# Study Guide: Nanobody Swaps Against a DUF1653 Domain Protein

The target is a DUF1653 domain-containing protein from the Terrabacteria group.

Target sequence: MREIEENKTYRHFKGNVYKVLFIGNDSEKTDENGNPVKVVIYKSNHDGKIWVRPYDNFISKVDKEKYPSAEQEYRFEMVD

Starting nanobody, the binder: QVQLVESGGGLVQAGGSLRLSCTASGRTSSILIMAWFRQAPGKERDRVSAILIDGKFTWYHDSVKGRFTISRDNAKNTVYLQMNSLKPEDTAVYYCAALADSASSPFSVLYYWGQGTQVTVSS

Co-folded model of the target and the binder:
């Protein structure tokens, strides 16, 4: 299983780059077992906005049926 | 550009509690994340807990989950670490850290560090 590293730069499969700032827990959301939802907090290189995404989504593969021309295997890949 | 001052350390018996404080000054609007690290003698510095500056997202090292709580007071530019059920293994110098936007590069971030405060847990 992939592990995401804080303070590293990742390229989204559509081309933009982001820096992962922090891997943490959502204080307002829990999964079906009562555990806090794990999230990735990351910063856009192009506009400085802060984004939050569930960890499992961040590490997931590109849906090649929806995006057949995508060259990356994963939605986010480290480019450091 | 960001200065951090820790307080609240000291000597406490096992099972006791301490609350650490870290007050930020300078370019505090550039801060994105506040964190606590600790370093025991002969060991590397490890992150204990972190909080996004809006307070909604936190992280805890497994060894402290359920015992330590990170929180913040925006009006005072202060983050707290409430440490309960302390163990001798928690003995360390505790450092406050801030991850902030770099003034010299619009897409860079920098860590700023406090001087540290000693926590000693006796058995």
């Amino acid at each position: 299983m992939r592990e995401i590293e804080e303070n590293k730069t990742y390229r989204h499969f559509k081309g933009n780059v982001y820096k992962v700032l922090f891997i943490g827990n959502d204080s307002e959301k829990t999964d079906e077992n009562g555990n806090p939802v794990k999230v990735v907090i990351y910063k856009s290189n192009h506009d400085g906005k802060i984004w939050v995404r569930p960890y499992d989504n961040f590490i997931s593969k590109v849906d090649k049926e929806k995006y057949p021309s995508a060259e990356q295997e994963y939605r986010f890949e480290m480019v450091d | 550009q960001v200065q951090l001052v820790e307080s609240g350390g000291g000597l406490v018996q096992a099972g006791g509690s301490l609350r650490l404080s870290c007050t930020a000054s300078g370019r505090t609007s550039s801060i994105l994340i506040m964190a606590w690290f600790r370093q025991a003698p002969g060991k590397e510095r490890d992150r204990v807990s972190a909080i996004l500056i809006d307070g909604k997202f936190t992280w805890y090292h497994d060894s402290v989950k359920g015992r330590f709580t990170i929180s913040r007071d925006n009006a005072k530019n202060t983050v707290y670490l409430q440490m309960n059920s302390l163990k001798p293994e928690d003995t360390a110098v505790y450092y406050c850290a801030a991850l902030a936007d770099s003034a010299s590069s619009p897409f860079s971030v920098l860590y700023y560090w406090g001087q540290g405060t000693q926590v000693t847990v006796s058995s």

Structures and outcomes alike are computed, not measured: each swap's effect is read by comparing a structure prediction model's interface scores with and without it.

## 1. L99F

Problem: In the binder's CDR3, L99 (counting straight along the chain) rests against the target's L21. What happens when L99F puts an aromatic ring there?

Solution: The variant is predicted to bind far worse, so the starting design remains the incumbent. The model cannot settle F99 against the target. Phenylalanine is bulkier than leucine, and the space beside L21 may be too tight for it.

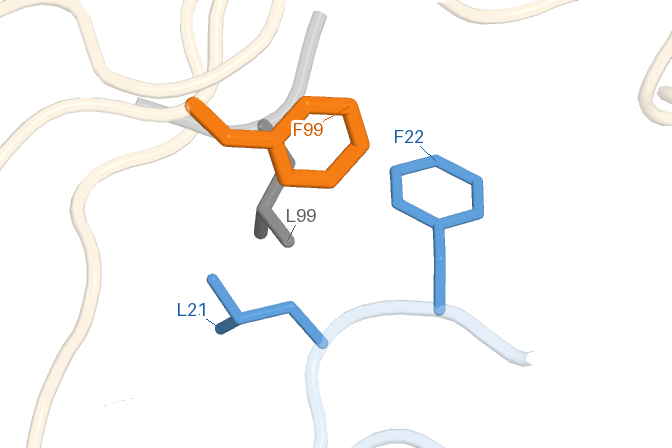
Close-up of L99F with target residues L21 and F22; the old side chain is gray, the new one orange and the target's residues blue. Dashes in these pictures mark polar contacts in a single prediction; a bond that most other predictions lack is treated as absent in the text.

## 2. T58G/D101G

Problem: T58 in CDR2 shares a backbone-to-backbone hydrogen bond with the target's N25, while D101 in CDR3 forms a salt bridge with the target's K43. Two swaps, T58G/D101G, remove both side chains. Does the interface suffer?

Solution: Hardly at all: the pair is predicted to bind about as well as the incumbent, which stays. G58 keeps the bond to N25, as glycine still has its backbone. G101 loses the salt bridge, and the binder's F57 loses its contact with I41. Neither loss seems costly here.

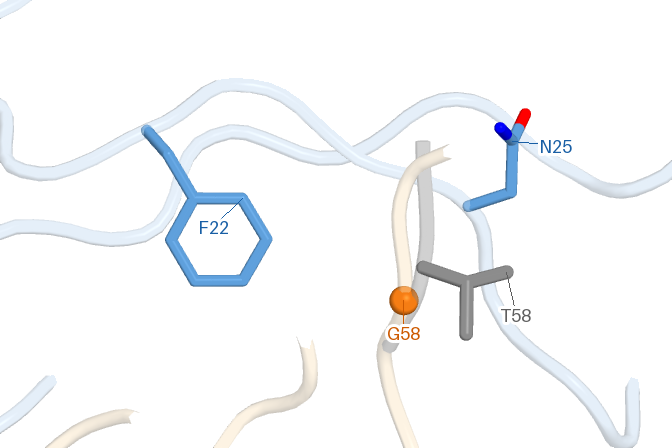
Close-up of T58G with target residues F22 and N25.

## 3. F107W

Problem: F107, in CDR3, lies against the target's N45 and H46. How does the larger ring system of F107W compare?

Solution: No real change is predicted in binding, and the incumbent holds its place. W107 still touches N45 but not H46, and F57 again loses I41. Both residues are large and aromatic, which may be why one can stand in for the other.

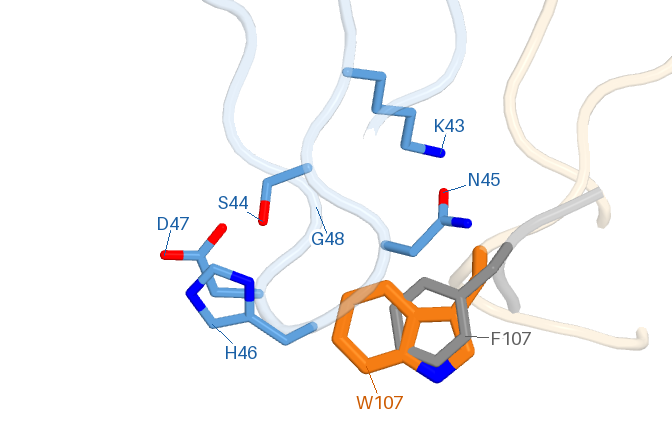
Close-up of F107W with target residues K43 to G48.

## 4. D101L/L110E

Problem: D101 pairs its negative charge with the target's K43; L110, also in CDR3, has no lasting contact with the target. What if D101L/L110E makes the first greasy and the second acidic?

Solution: This double swap is predicted to bind about equally well, and the incumbent is kept. L101 now lies against K43 without a salt bridge, E110 still touches nothing, and the backbone of F107 gains a hydrogen bond to K43. That new bond may help offset the lost charge pairing.

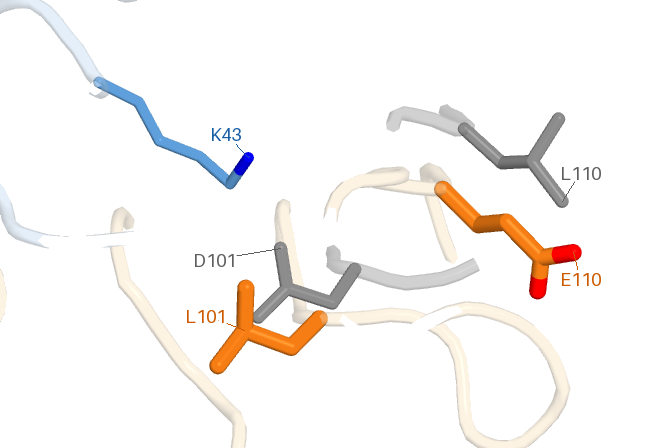
Close-up of D101L/L110E with target residue K43.

## 5. F57L/D101M

Problem: F57 in CDR2 nestles among the target's D26, V39, I41 and V52, and D101 still holds K43. Can F57L/D101M, two flexible greasy side chains, do the same jobs?

Solution: Together they are predicted to bind far worse, leaving the incumbent in place. Neither new residue is placed with confidence. The two effects cannot be separated, but D101 has already been replaced twice at little cost, so suspicion falls on the missing aromatic ring at 57.

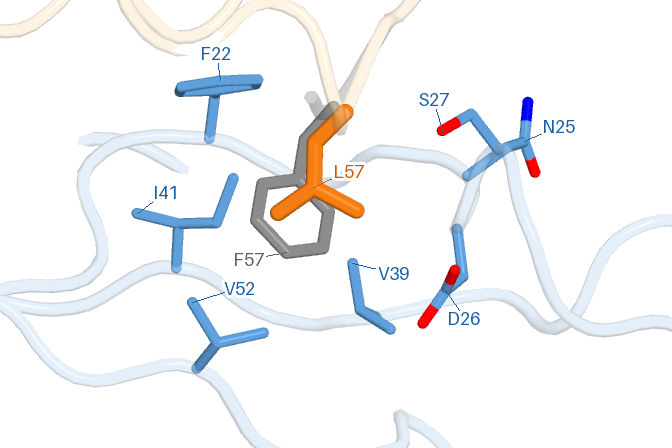
Close-up of F57L with target residues including D26, V39, I41 and V52.

## 6. V109E

Problem: V109, near the end of CDR3, touches the target's K19. Would V109E, with a charge opposite to lysine's, be an improvement?

Solution: It is predicted to bind worse, and the incumbent survives. No dependable position emerges for E109, so the hoped-for pairing with K19 never appears. A charged group may simply be a poor replacement for a compact, greasy one here.

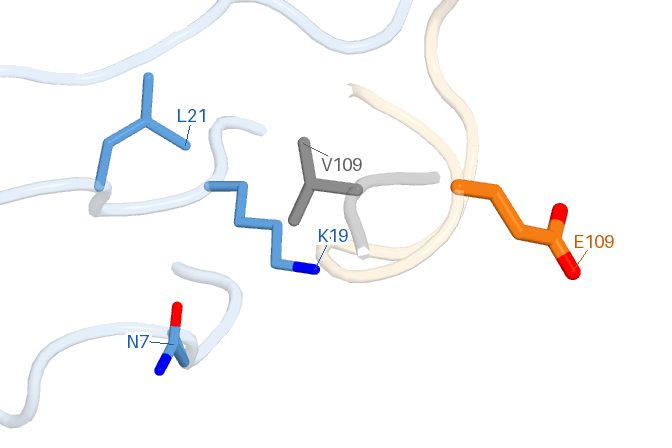
Close-up of V109E with target residues N7, K19 and L21.

## 7. L52R

Problem: L52 in CDR2 leans on the target's I41. What does the long, positively charged side chain of L52R do in that spot?

Solution: Binding is predicted to be far worse, so the incumbent is unchanged. The model finds no trustworthy placement for R52. Arginine's charge has little to gain beside a greasy residue such as I41, which probably accounts for the drop.

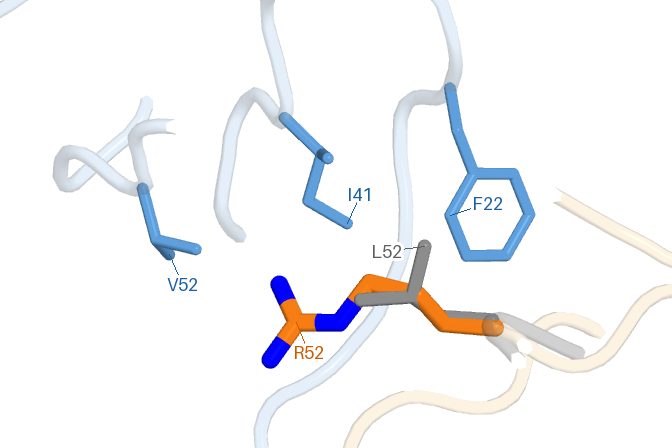
Close-up of L52R, laid onto the earlier design's pose, with target residues F22, I41 and V52.

## 8. F57K

Problem: F57 returns, still touching the target's D26, V39, I41 and V52. F57K is tried alone, and its positive charge could in principle suit D26. Does it?

Solution: The lysine variant is predicted to bind far worse; the incumbent stays. K57 has no reliable pose. Any attraction to D26 apparently fails to make up for losing an aromatic ring among V39, I41 and V52.

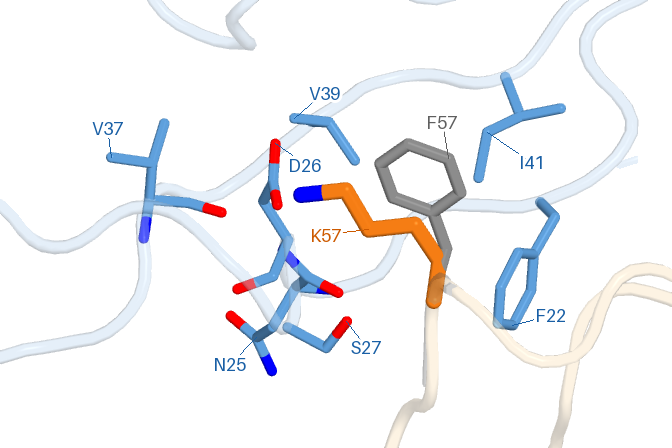
Close-up of F57K, laid onto the earlier design's pose, with target residues including D26, V39 and I41.

## 9. K56S/V109L

Problem: The backbone of K56, in CDR2, makes hydrogen bonds to the target's S27, and V109 touches K19. What follows from K56S/V109L, which shortens one side chain and lengthens the other?

Solution: The pair is predicted to bind worse than the incumbent, which is retained. Neither S56 nor L109 is confidently placed. Which swap does the harm is unclear, though leucine's extra size may be unwelcome at 109.

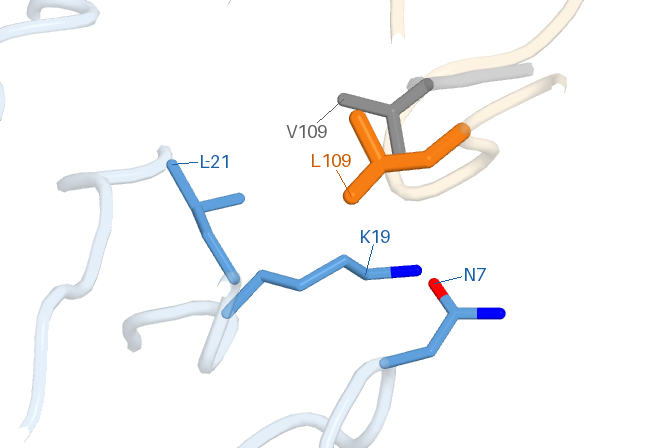
Close-up of V109L with target residues N7, K19 and L21.

## 10. K56P

Problem: The same K56, bonded to S27 through its backbone, now becomes proline. Does K56P, with its rigid ring, disturb those bonds?

Solution: K56P is predicted to bind better and becomes the new incumbent. P56 keeps the backbone bonds to S27 and adds contact with the target's E28. Elsewhere, the binder's L32 reaches K43, while F57 loses I41. Proline's stiffness may help hold the loop in a suitable shape.

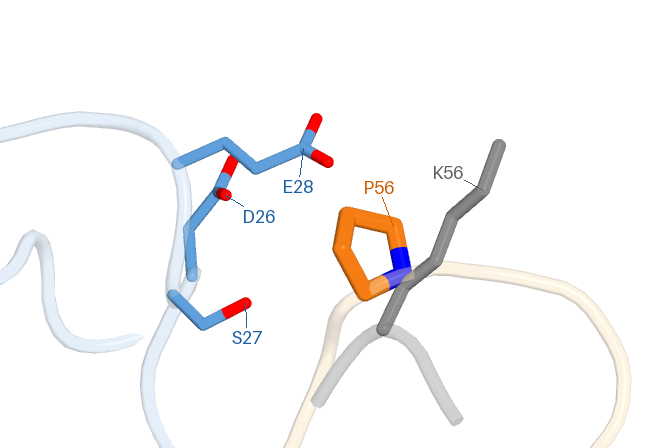
Close-up of K56P with target residues D26, S27 and E28.

## 11. L32D

Problem: In the P56 design, L32 of CDR1 touches the target's K43 and I50. L32D offers K43 an opposite charge but gives I50 a less natural partner. Which matters more?

Solution: L32D is predicted to bind far worse, so the P56 design remains the incumbent. D32 is not placed convincingly, and no salt bridge with K43 is seen. Losing a greasy partner for I50 is a likely part of the cost.

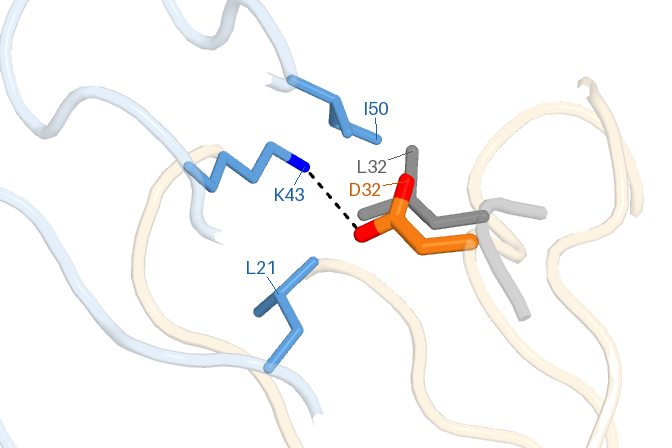
Close-up of L32D with target residues L21, K43 and I50.

## 12. L52F/F107W

Problem: In this incumbent, L52 touches the target's F22, I41 and I50, and F107 touches N45, H46, D47 and G48. Can L52F/F107W fill both places with larger aromatic groups?

Solution: The prediction is a near tie, and the incumbent stays. F52 keeps all three of its predecessor's contacts; W107 keeps only N45. F57 regains I41 as L32 lets go of K43. At 52, one greasy side chain seems able to replace another.

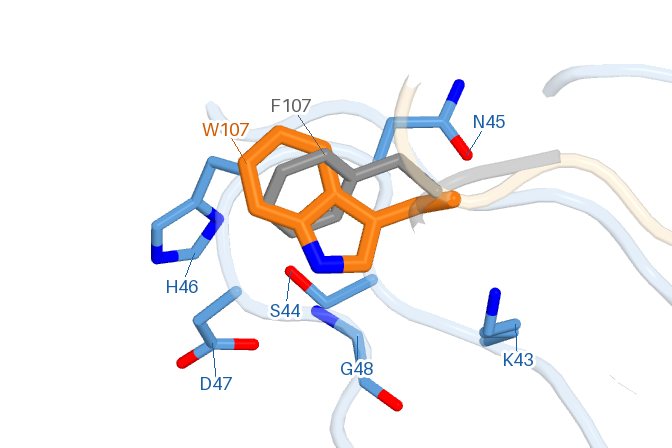
Close-up of F107W with target residues K43 to G48.

## 13. T58S

Problem: T58 bonds to the target's N25 through its backbone. T58S trims away a methyl group. Is it missed?

Solution: Apparently not: binding is predicted to be about the same, and the incumbent is kept. S58 preserves the backbone bond, although the binder's A50 loses touch with F22. The contact that matters at 58 seems not to depend on the side chain.

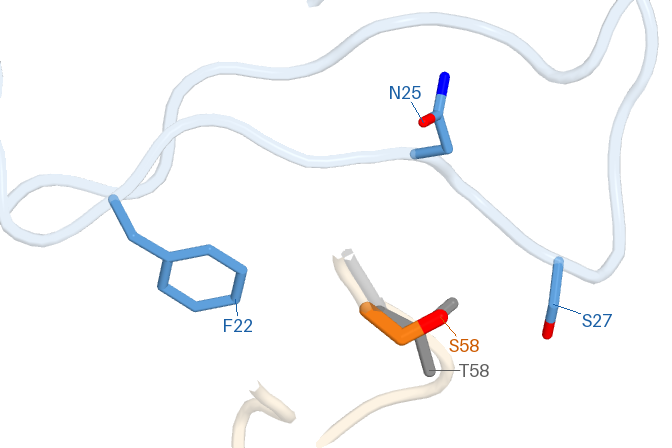
Close-up of T58S with target residues F22, N25 and S27.

## 14. P56D

Problem: P56 holds S27 through its backbone and rests on E28. P56D puts an acid beside the target's own acid. What is the result?

Solution: Here the variant is predicted to bind far worse, and the incumbent stands. D56 has no dependable position against the target. Two negative charges, D56 and E28, would tend to repel each other, a plausible cause.

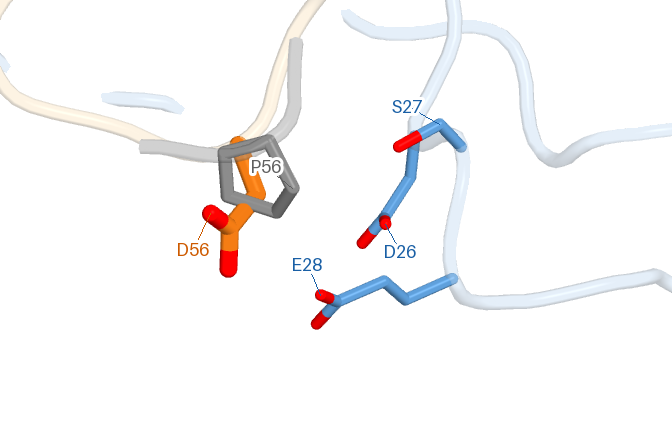
Close-up of P56D, laid onto the earlier design's pose, with target residues D26, S27 and E28.

## 15. F57Y

Problem: F57 now touches the target's D26, V39 and V52. F57Y keeps the ring and adds a hydroxyl. Does this polar addition help or hurt?

Solution: F57Y is predicted to bind better, so the design with P56 and Y57 is the new incumbent. Y57 touches the same three residues, and A50 loses F22, so the contacts do not explain the gain. Perhaps the hydroxyl suits the polar side of a site that includes D26.

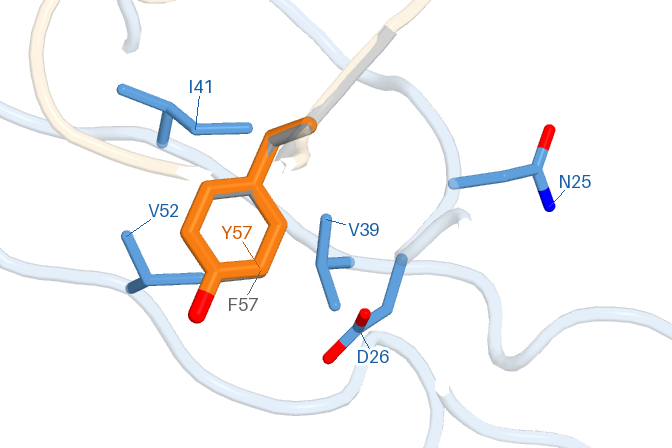
Close-up of F57Y with target residues N25, D26, V39, I41 and V52.

## 16. L32D

Problem: L32 still touches the target's K43 and I50, but its neighborhood now includes Y57. Does L32D fare differently in this design?

Solution: It is still predicted to bind worse, and the incumbent remains. This time D32 does form a salt bridge with K43 and touches I50, but the binder's P106 loses its backbone hydrogen bond to K43. The new charge pairing may come at that bond's expense.

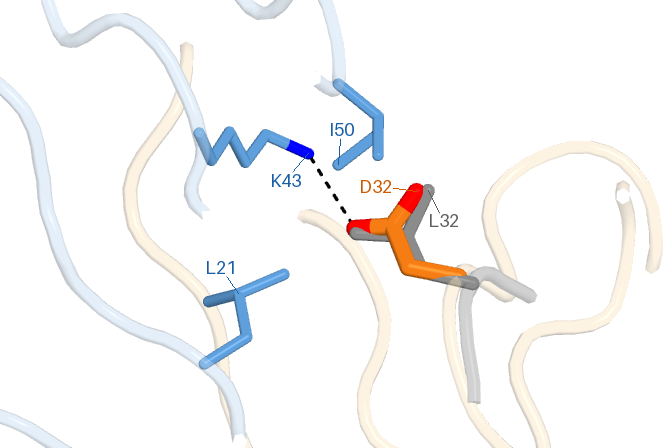
Close-up of L32D with target residues L21, K43 and I50.

## 17. I33V/D54S

Problem: I33 in CDR1 touches the target's L21 and F22, while D54 in CDR2 has no lasting target contact. What does I33V/D54S, a slight trim plus the loss of a charge, achieve?

Solution: The pair is predicted to bind better and is carried forward as the incumbent. V33 keeps F22 but drops L21, S54 still touches nothing, and Y57 gains I41. The smaller valine may let its neighbors settle more closely, but the two swaps' shares cannot be told apart.

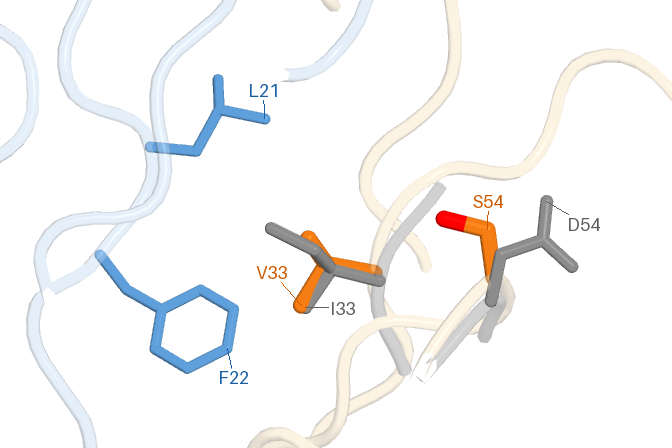
Close-up of I33V/D54S with target residues L21 and F22.

## 18. L32D

Problem: L32 now touches the target's L21, K43 and I50. With V33 and S54 in place, how does L32D do?

Solution: It is predicted to bind about as well as the incumbent, which is not replaced. D32 keeps all three contacts and adds a salt bridge with K43. That pairing may balance what the greasy side chain gave, but the contacts do not show why the same swap costs more in earlier designs.

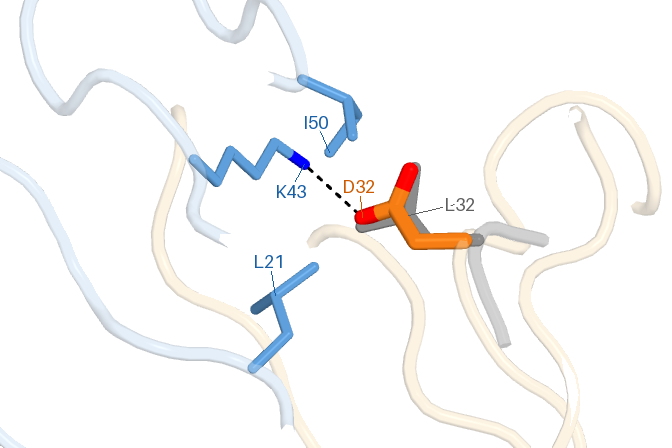
Close-up of L32D with target residues L21, K43 and I50.

## The overall best

The best design carries I33V, D54S, K56P and F57Y, and is predicted to bind far better than the start.

Final nanobody: QVQLVESGGGLVQAGGSLRLSCTASGRTSSILVMAWFRQAPGKERDRVSAILISGPYTWYHDSVKGRFTISRDNAKNTVYLQMNSLKPEDTAVYYCAALADSASSPFSVLYYWGQGTQVTVSS

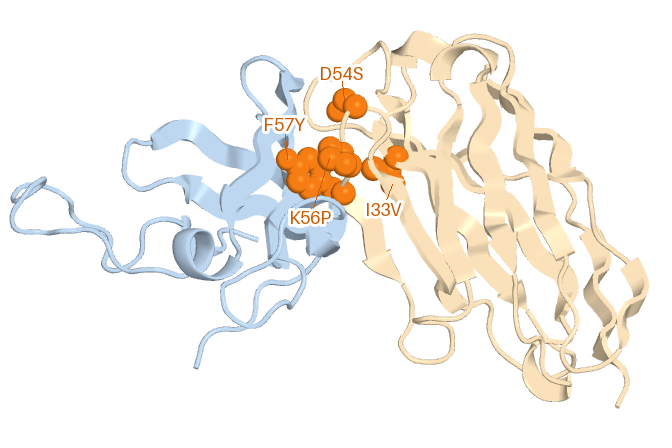
The whole final complex, with the target pale blue, the binder pale orange and the side chains that differ from the start as orange spheres.

## What this target wants from a binder

The predictions favor a CDR2 that combines backbone bonding with greasy and aromatic contact. Position 57 wants an aromatic ring among D26, V39, I41 and V52: tyrosine does best, lysine fails, and leucine fails in a paired swap. Position 56 favors proline, which keeps the backbone bonds to S27 and touches E28; an acid there is best avoided. Position 52 wants a greasy side chain near F22, I41 and I50, not arginine. Position 58 tolerates small side chains, provided the backbone bond to N25 survives.

In CDR3, the predictions favor leucine at 99 over phenylalanine, and valine at 109 over glutamate, with leucine at 109 doubtful because it is tested only in a pair. Position 107 accepts either phenylalanine or tryptophan. The salt bridge from D101 to K43 looks dispensable, at least in the starting design.

In CDR1, leucine at 32 is the safer choice, since aspartate's outcome depends on the surrounding design. Valine at 33 appears in the best design, but its benefit is not separated from that of S54. R47, which pairs with the target's E6, and W59, which touches F22 and G24, are never varied, so their importance remains untested.